Designing a minibinder for a Barnesiella YopX family protein

The target is a YopX family protein from Barnesiella, or possibly one domain of it: MNTSTKHRGLYRGKDIYNHWQYGYLVEDWIYGIDKEYIQVRESTVGICTGIEDRAGSPIYEGDTFEHQGHKFVVEYDPDCAGYVGKGIDKPTYQISGFDLHRMTMTGTIHD

The starting design is a 74-residue minibinder: SSNLPRHPVVRPDPDLPPDQKVMTVEVEGLVLDVIITDEQFRRLMKLSRRDPEAFLAEIRRLAAEQGVRPRPRQ

Predicted starting complex, target first:
């Protein structure tokens, strides 16, 4: 499994314009590269998993993808002690965290 | 068209000491730029999440204390 430390400890959240803001999270504020704190909607906050998808993009909690005709959401599974792809229409169908790097993230549950 | 609404933003200012920043907040269609310390910002972050009404009241208080006049969005 490829793990990127480049985005470790980072978060995202949507601002009032529904634009994604990326950076360090303090309460419901994101501190980004331009040294500004921007308030985000707490319900949209997700942590970087430390995994890159097939396209090399960092995977965040709440990202979605399709696989074999099913749609999945990336979320933490305490039973697995890690992130998995959980089937949206079939929650018992899970994609192992070890296979997430083979998927292409195509959206989020906050779209 | 008008300027897009400003969500609360806190930024450094080269004319301020490093432990002070400018918070920009839109209130009733007007913009307030208030100076805050890092300590005040930590309290305001918690307040903005837990009691948004009290957050806005504190911003108005700081603006009054600092003699800040609201400005239209640009």

The site on the target comprises strand residues D15, V26, W29 and K35 through Q39, loop residues I16, Y17, E27 and D28, and helical E42. The starting binder pairs its first strand with the backbone of target Y37 and Q39 and lays its first helix against target W29. All structures and binding outcomes here are computer predictions rather than measurements.

Problem: How is the V9T variant predicted to fare against the target, compared with the starting design?

Solution: It fares worse, so the starting design remains the running best. V9, in the binder's first strand, rests against target E36 and I38. Threonine may be too polar there, but the variant cannot be placed reliably enough to tell.

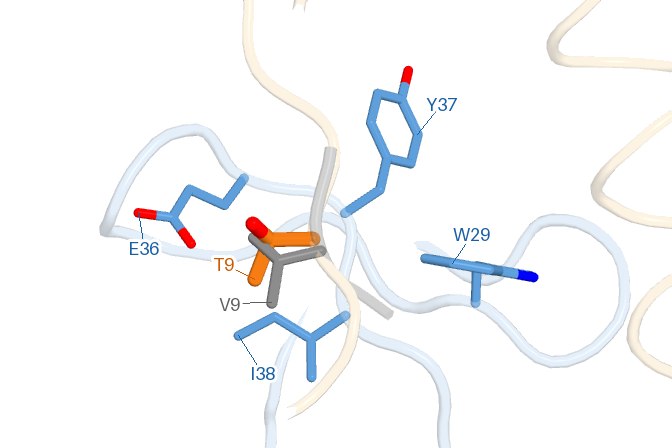
V9T is shown with target W29, E36, Y37 and I38, with the old side chain gray, the new one orange and target residues blue. Only one of the repeated predictions is pictured each time, with dashes for its possible hydrogen bonds; the text follows the consensus of the predictions, so the two can differ.

Problem: Are P8L and F41W together expected to improve binding, or are they a liability?

Solution: They improve predicted binding, and both enter the running best. In the first strand, L8 keeps proline's contact with target W29 and its backbone hydrogen bond to target Q39. In the first helix, W41 meets target W29 and Y37, as phenylalanine does. Elsewhere, binder R50 gains a salt bridge to target E27, while binder M23 leaves target W29. Larger hydrophobic groups may fit this aromatic patch well, but neither change can be credited alone.

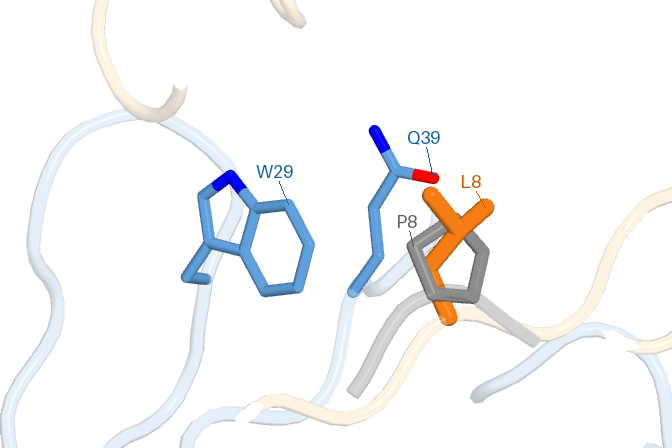
P8L is shown with target W29 and Q39.

Problem: Is the variant with M45P and R49A predicted to be an improvement on the running best?

Solution: No, it is a step backward. In the first helix, M45 touches target V26, E27 and Y37, whereas proline reaches only target W29. Alanine gives up the salt bridges from R49 to target E27 and E42. Lost charge pairing and proline's tendency to break helices are both plausible causes.

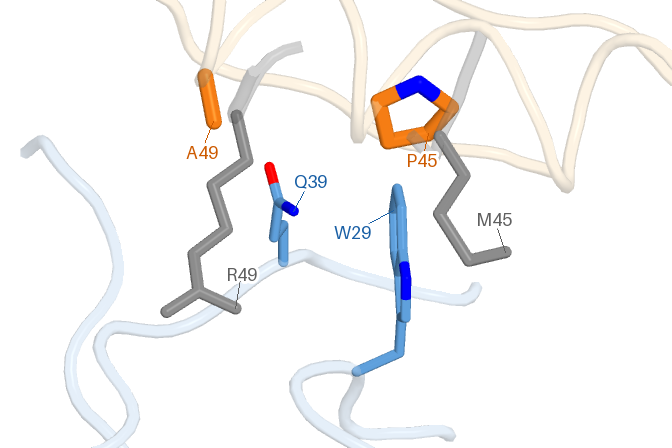
M45P and R49A are shown with target W29 and Q39, the old binder overlaid on the new pose.

Problem: What happens to predicted binding in the H7F variant?

Solution: It goes down. H7, in the first strand, lies against target Y17, while phenylalanine only grazes target I16. An aromatic ring alone apparently cannot replace histidine, whose smaller size or polarity may suit this loop of the target.

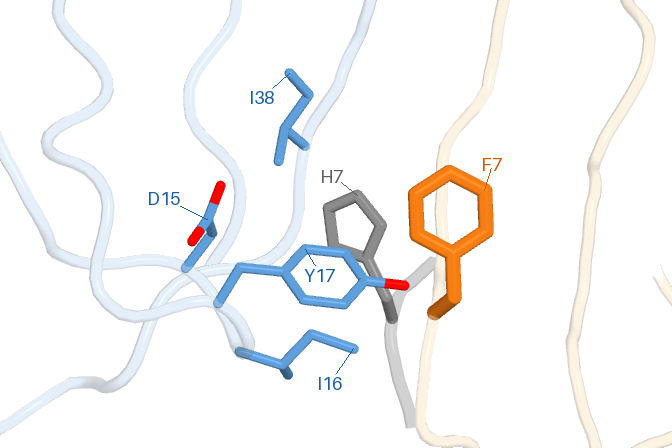
H7F is shown with target D15, I16, Y17 and I38.

Problem: Is S48M a help, a hindrance or neither for modelled binding?

Solution: It is a severe hindrance. S48, in the first helix, hydrogen-bonds to target D28 and W29. Methionine lacks the hydroxyl and probably crowds the spot, though the variant has no trustworthy pose to confirm this.

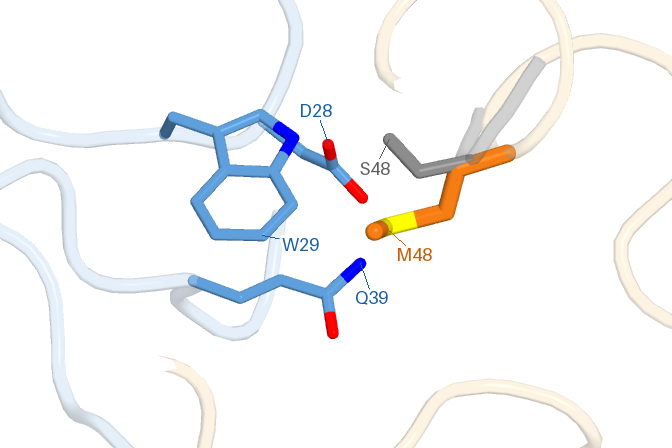
S48M is shown with target D28, W29 and Q39, the variant overlaid on the earlier design's pose.

Problem: How is the variant with R11N and P12K expected to fare beside the running best?

Solution: It fares far worse. Where the binder's first strand runs into a loop, R11 contacts target E36 and P12 contacts target K35. The variant's placement is uncertain, but removing a positive charge near glutamate and adding one near lysine could both be costly.

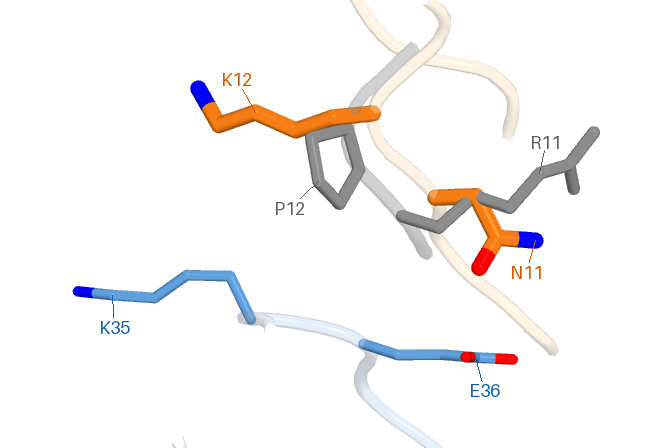
R11N and P12K are shown with target K35 and E36.

Problem: Do R6E and R49Y improve predicted binding, or are they a liability?

Solution: They are a major liability, and no dependable pose emerges. Binder loop residue R6 only brushes target I16, while R49 forms salt bridges with target E27 and E42. Tyrosine cannot make those bridges, and both changes remove positive charge from a binder facing an acidic site, which may explain the result.

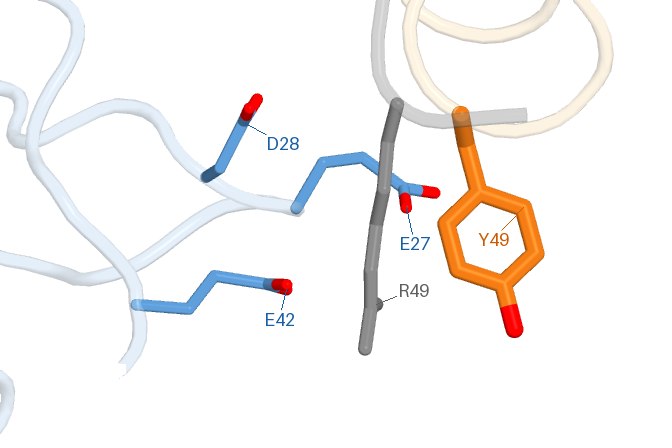
R49Y is shown with target E27, D28 and E42, the variant overlaid on the earlier design's pose.

Problem: Is the R6M variant predicted to improve on the running best?

Solution: Yes, by a wide margin, and it becomes the running best. Like arginine, methionine in this loop merely skims target I16. Elsewhere, binder R49 gains contact with target D28, and binder M45 loses contact with target E27. The gain belongs to this change alone, yet these small shifts do not explain its size.

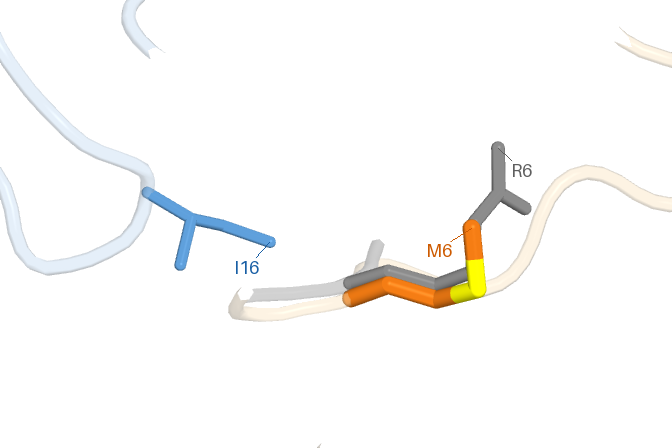
R6M is shown with target I16.

Problem: What happens to computed binding with E26F and F55W?

Solution: It drops sharply. Binder E26, in the second strand, hydrogen-bonds to target Y17, while phenylalanine finds no lasting partner. In the second helix, W55 keeps the contact F55 makes with target W29. Binder L8 also loses its backbone hydrogen bond to target Q39, and binder V9 leaves target I38, suggesting that the strand pairing is disturbed.

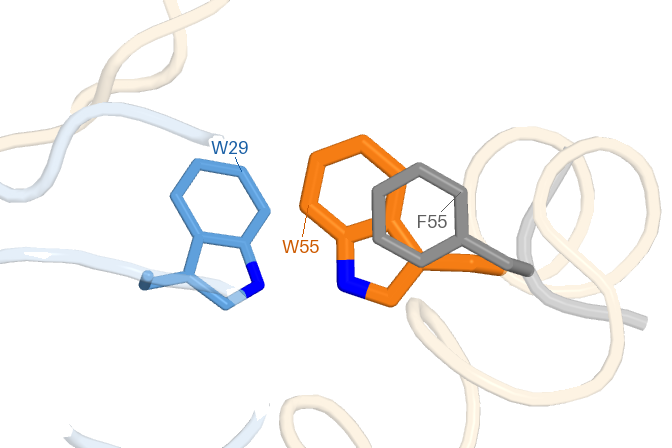
F55W is shown with target W29.

Problem: What is the verdict on R11V with M45A: a help, a hindrance or neither for predicted binding?

Solution: The pair is a large hindrance. In the first strand, V11 still touches target E36 but cannot keep arginine's salt bridge to it. In the first helix, A45 touches target W29, whereas methionine reaches target V26. Shorter side chains probably sacrifice both charge pairing and hydrophobic reach, despite a new salt bridge from binder R49 to target D28.

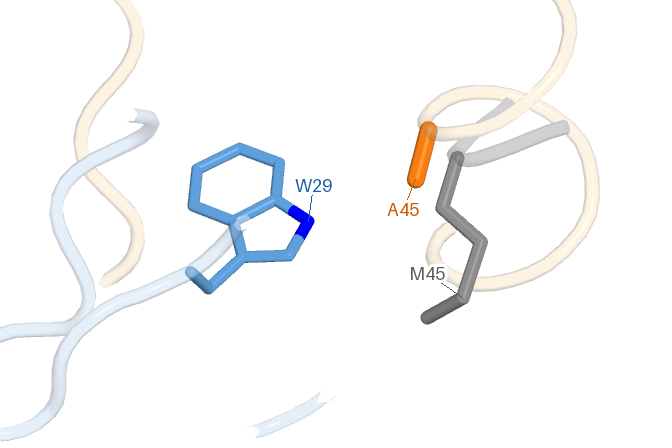
M45A is shown with target W29, the old binder overlaid on the new pose.

Problem: How does the variant with P12R and K46I fare in the prediction, compared with the running best?

Solution: It fares much worse. Binder P12 rests on target K35, and K46, in the first helix, on target E27; neither replacement holds a steady contact. Arginine may be repelled by the target's lysine, while isoleucine offers the glutamate no opposite charge.

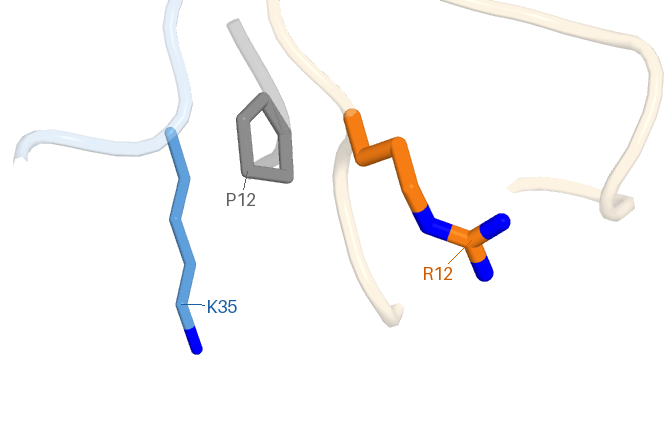
P12R is shown with target K35.

Problem: Are H7K and W41M expected to improve binding, or to be a liability?

Solution: They are a liability. In the first strand, K7 keeps histidine's contacts with target I16 and Y17 and adds a salt bridge to target D15. In the first helix, however, M41 loses tryptophan's hold on target W29 and Y37. The missing ring may outweigh the new bridge, though neither change is tested alone.

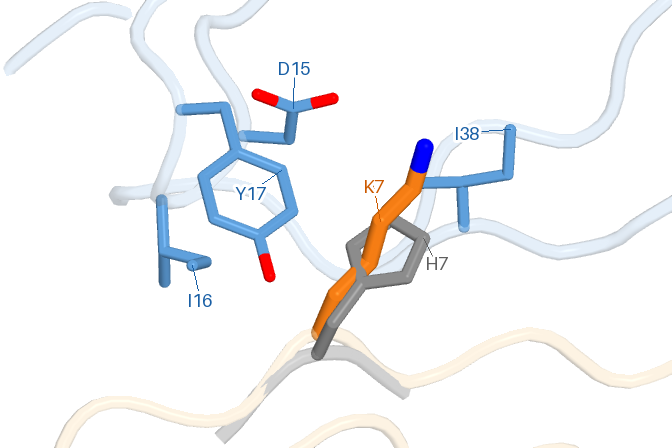
H7K is shown with target D15, I16, Y17 and I38.

Problem: Is the variant with M6F and R49K a predicted improvement on the running best?

Solution: No, it is a step back. F6 stays at the fringe, lightly touching target I16 and Q39. K49 forms a salt bridge with target D28 in place of arginine's bridges with target E27 and E42. Binder V10, P12 and M45 also lose packing contacts, so a wider shift in fit may be responsible.

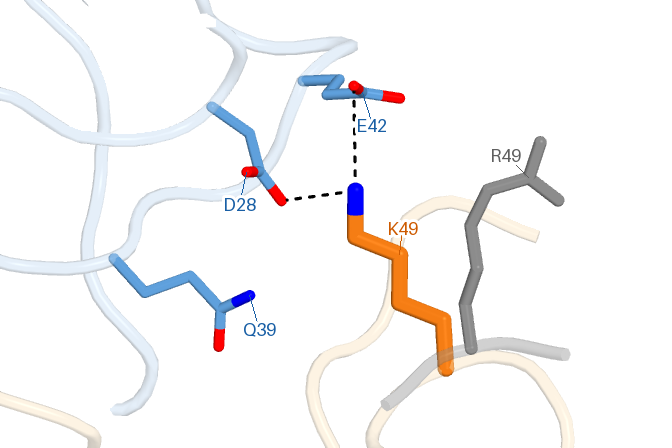
R49K is shown with target D28, Q39 and E42, the old binder overlaid on the new pose.

Problem: What happens to modelled binding with P5E and L8V?

Solution: It falls steeply. Binder loop residue E5 still meets target I16, and V8 keeps leucine's contacts with target W29 and Q39, including the backbone hydrogen bond. These contacts do not explain the fall, although a new negative charge near target D15 or a shorter side chain against target W29 could contribute.

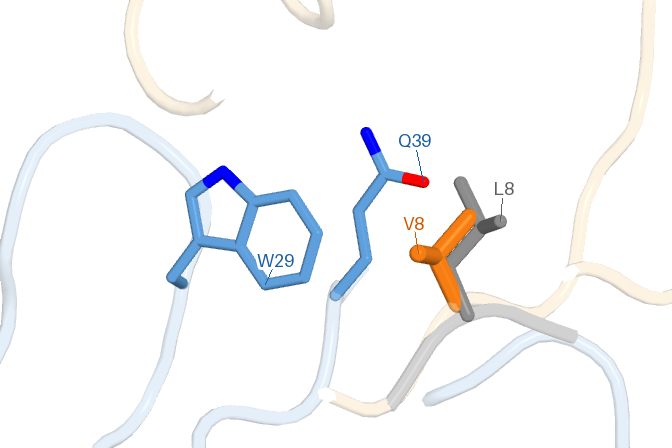
L8V is shown with target W29 and Q39.

Problem: Are W41F and R49K a help, a hindrance or neither for predicted binding?

Solution: They are a help, and both join the running best. F41 restores the starting residue and keeps a ring against target W29 and Y37. K49 retains the salt bridge to target E42 but not the one to target E27. Between them on the helix, M45 gains contacts with target E27, W29 and Y37, while binder S48 loses its hydrogen bonds to target D28 and W29. The smaller ring may let the helix settle differently. Since R49K also appears in a losing pair, its own effect remains unclear.

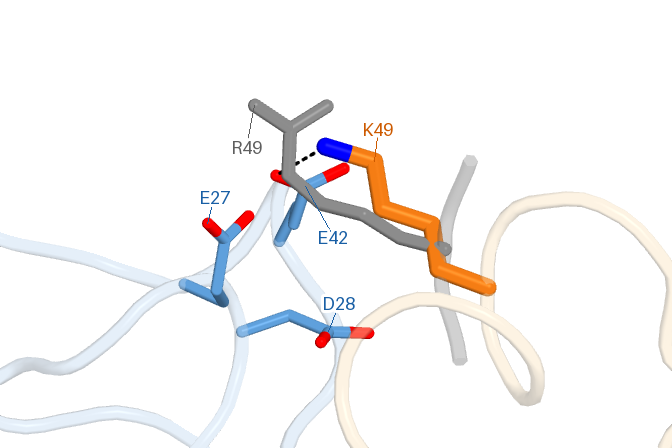
R49K is shown with target E27, D28 and E42.

Problem: How is the F41I variant predicted to fare compared with the running best?

Solution: It fares worse. Binder F41 lies against target W29 and Y37, while isoleucine makes no lasting contact with the target. Methionine also loses these contacts and tryptophan keeps them, which suggests that this position needs an aromatic ring and that hydrophobicity alone is insufficient.

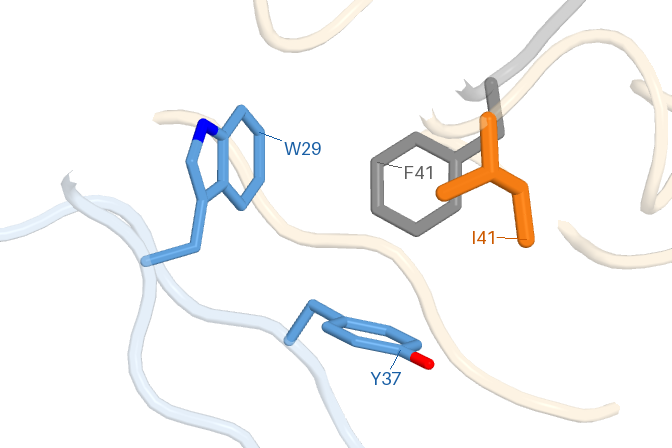
F41I is shown with target W29 and Y37.

The overall best design carries R6M, P8L and R49K. It has a confidently modelled interface and is predicted to bind far better than the start: SSNLPMHLVVRPDPDLPPDQKVMTVEVEGLVLDVIITDEQFRRLMKLSKRDPEAFLAEIRRLAAEQGVRPRPRQ

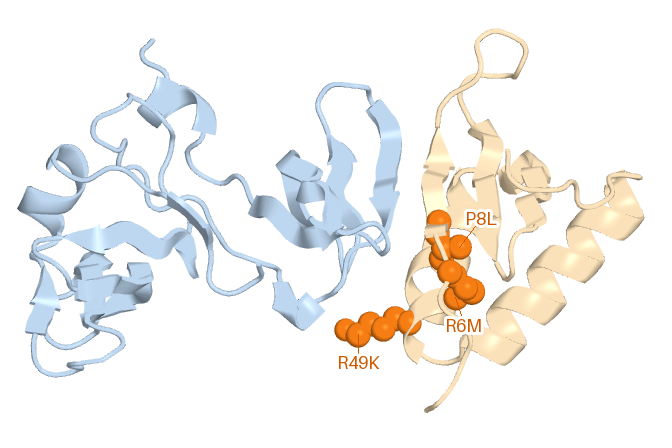
The whole final complex is shown with the target pale blue, the binder pale orange and the side chains that differ from the start as orange spheres.

For this target, the predictions favor a binder strand whose L8 and V10 pair with the backbone of target Q39 and Y37. Around them, they favor H7 beside target Y17, nonpolar V9 against target I38, positive R11 near target E36 and P12 against target K35. Methionine is preferred at binder position 6, for reasons the contacts leave open.

On the binder's first helix, they favor an aromatic ring at 41 and a long hydrophobic side chain at 45 over target W29 and Y37, a small polar residue at 48, and positive charges at 46 and 49 facing target E27, D28 and E42. Single changes argue against phenylalanine at binder position 7, threonine at 9, isoleucine at 41 and methionine at 48. With less certainty, paired changes argue against acidic residues at binder positions 5 and 6, positive ones at 12, proline or alanine at 45, and losing the hydrogen bond from binder E26 to target Y17.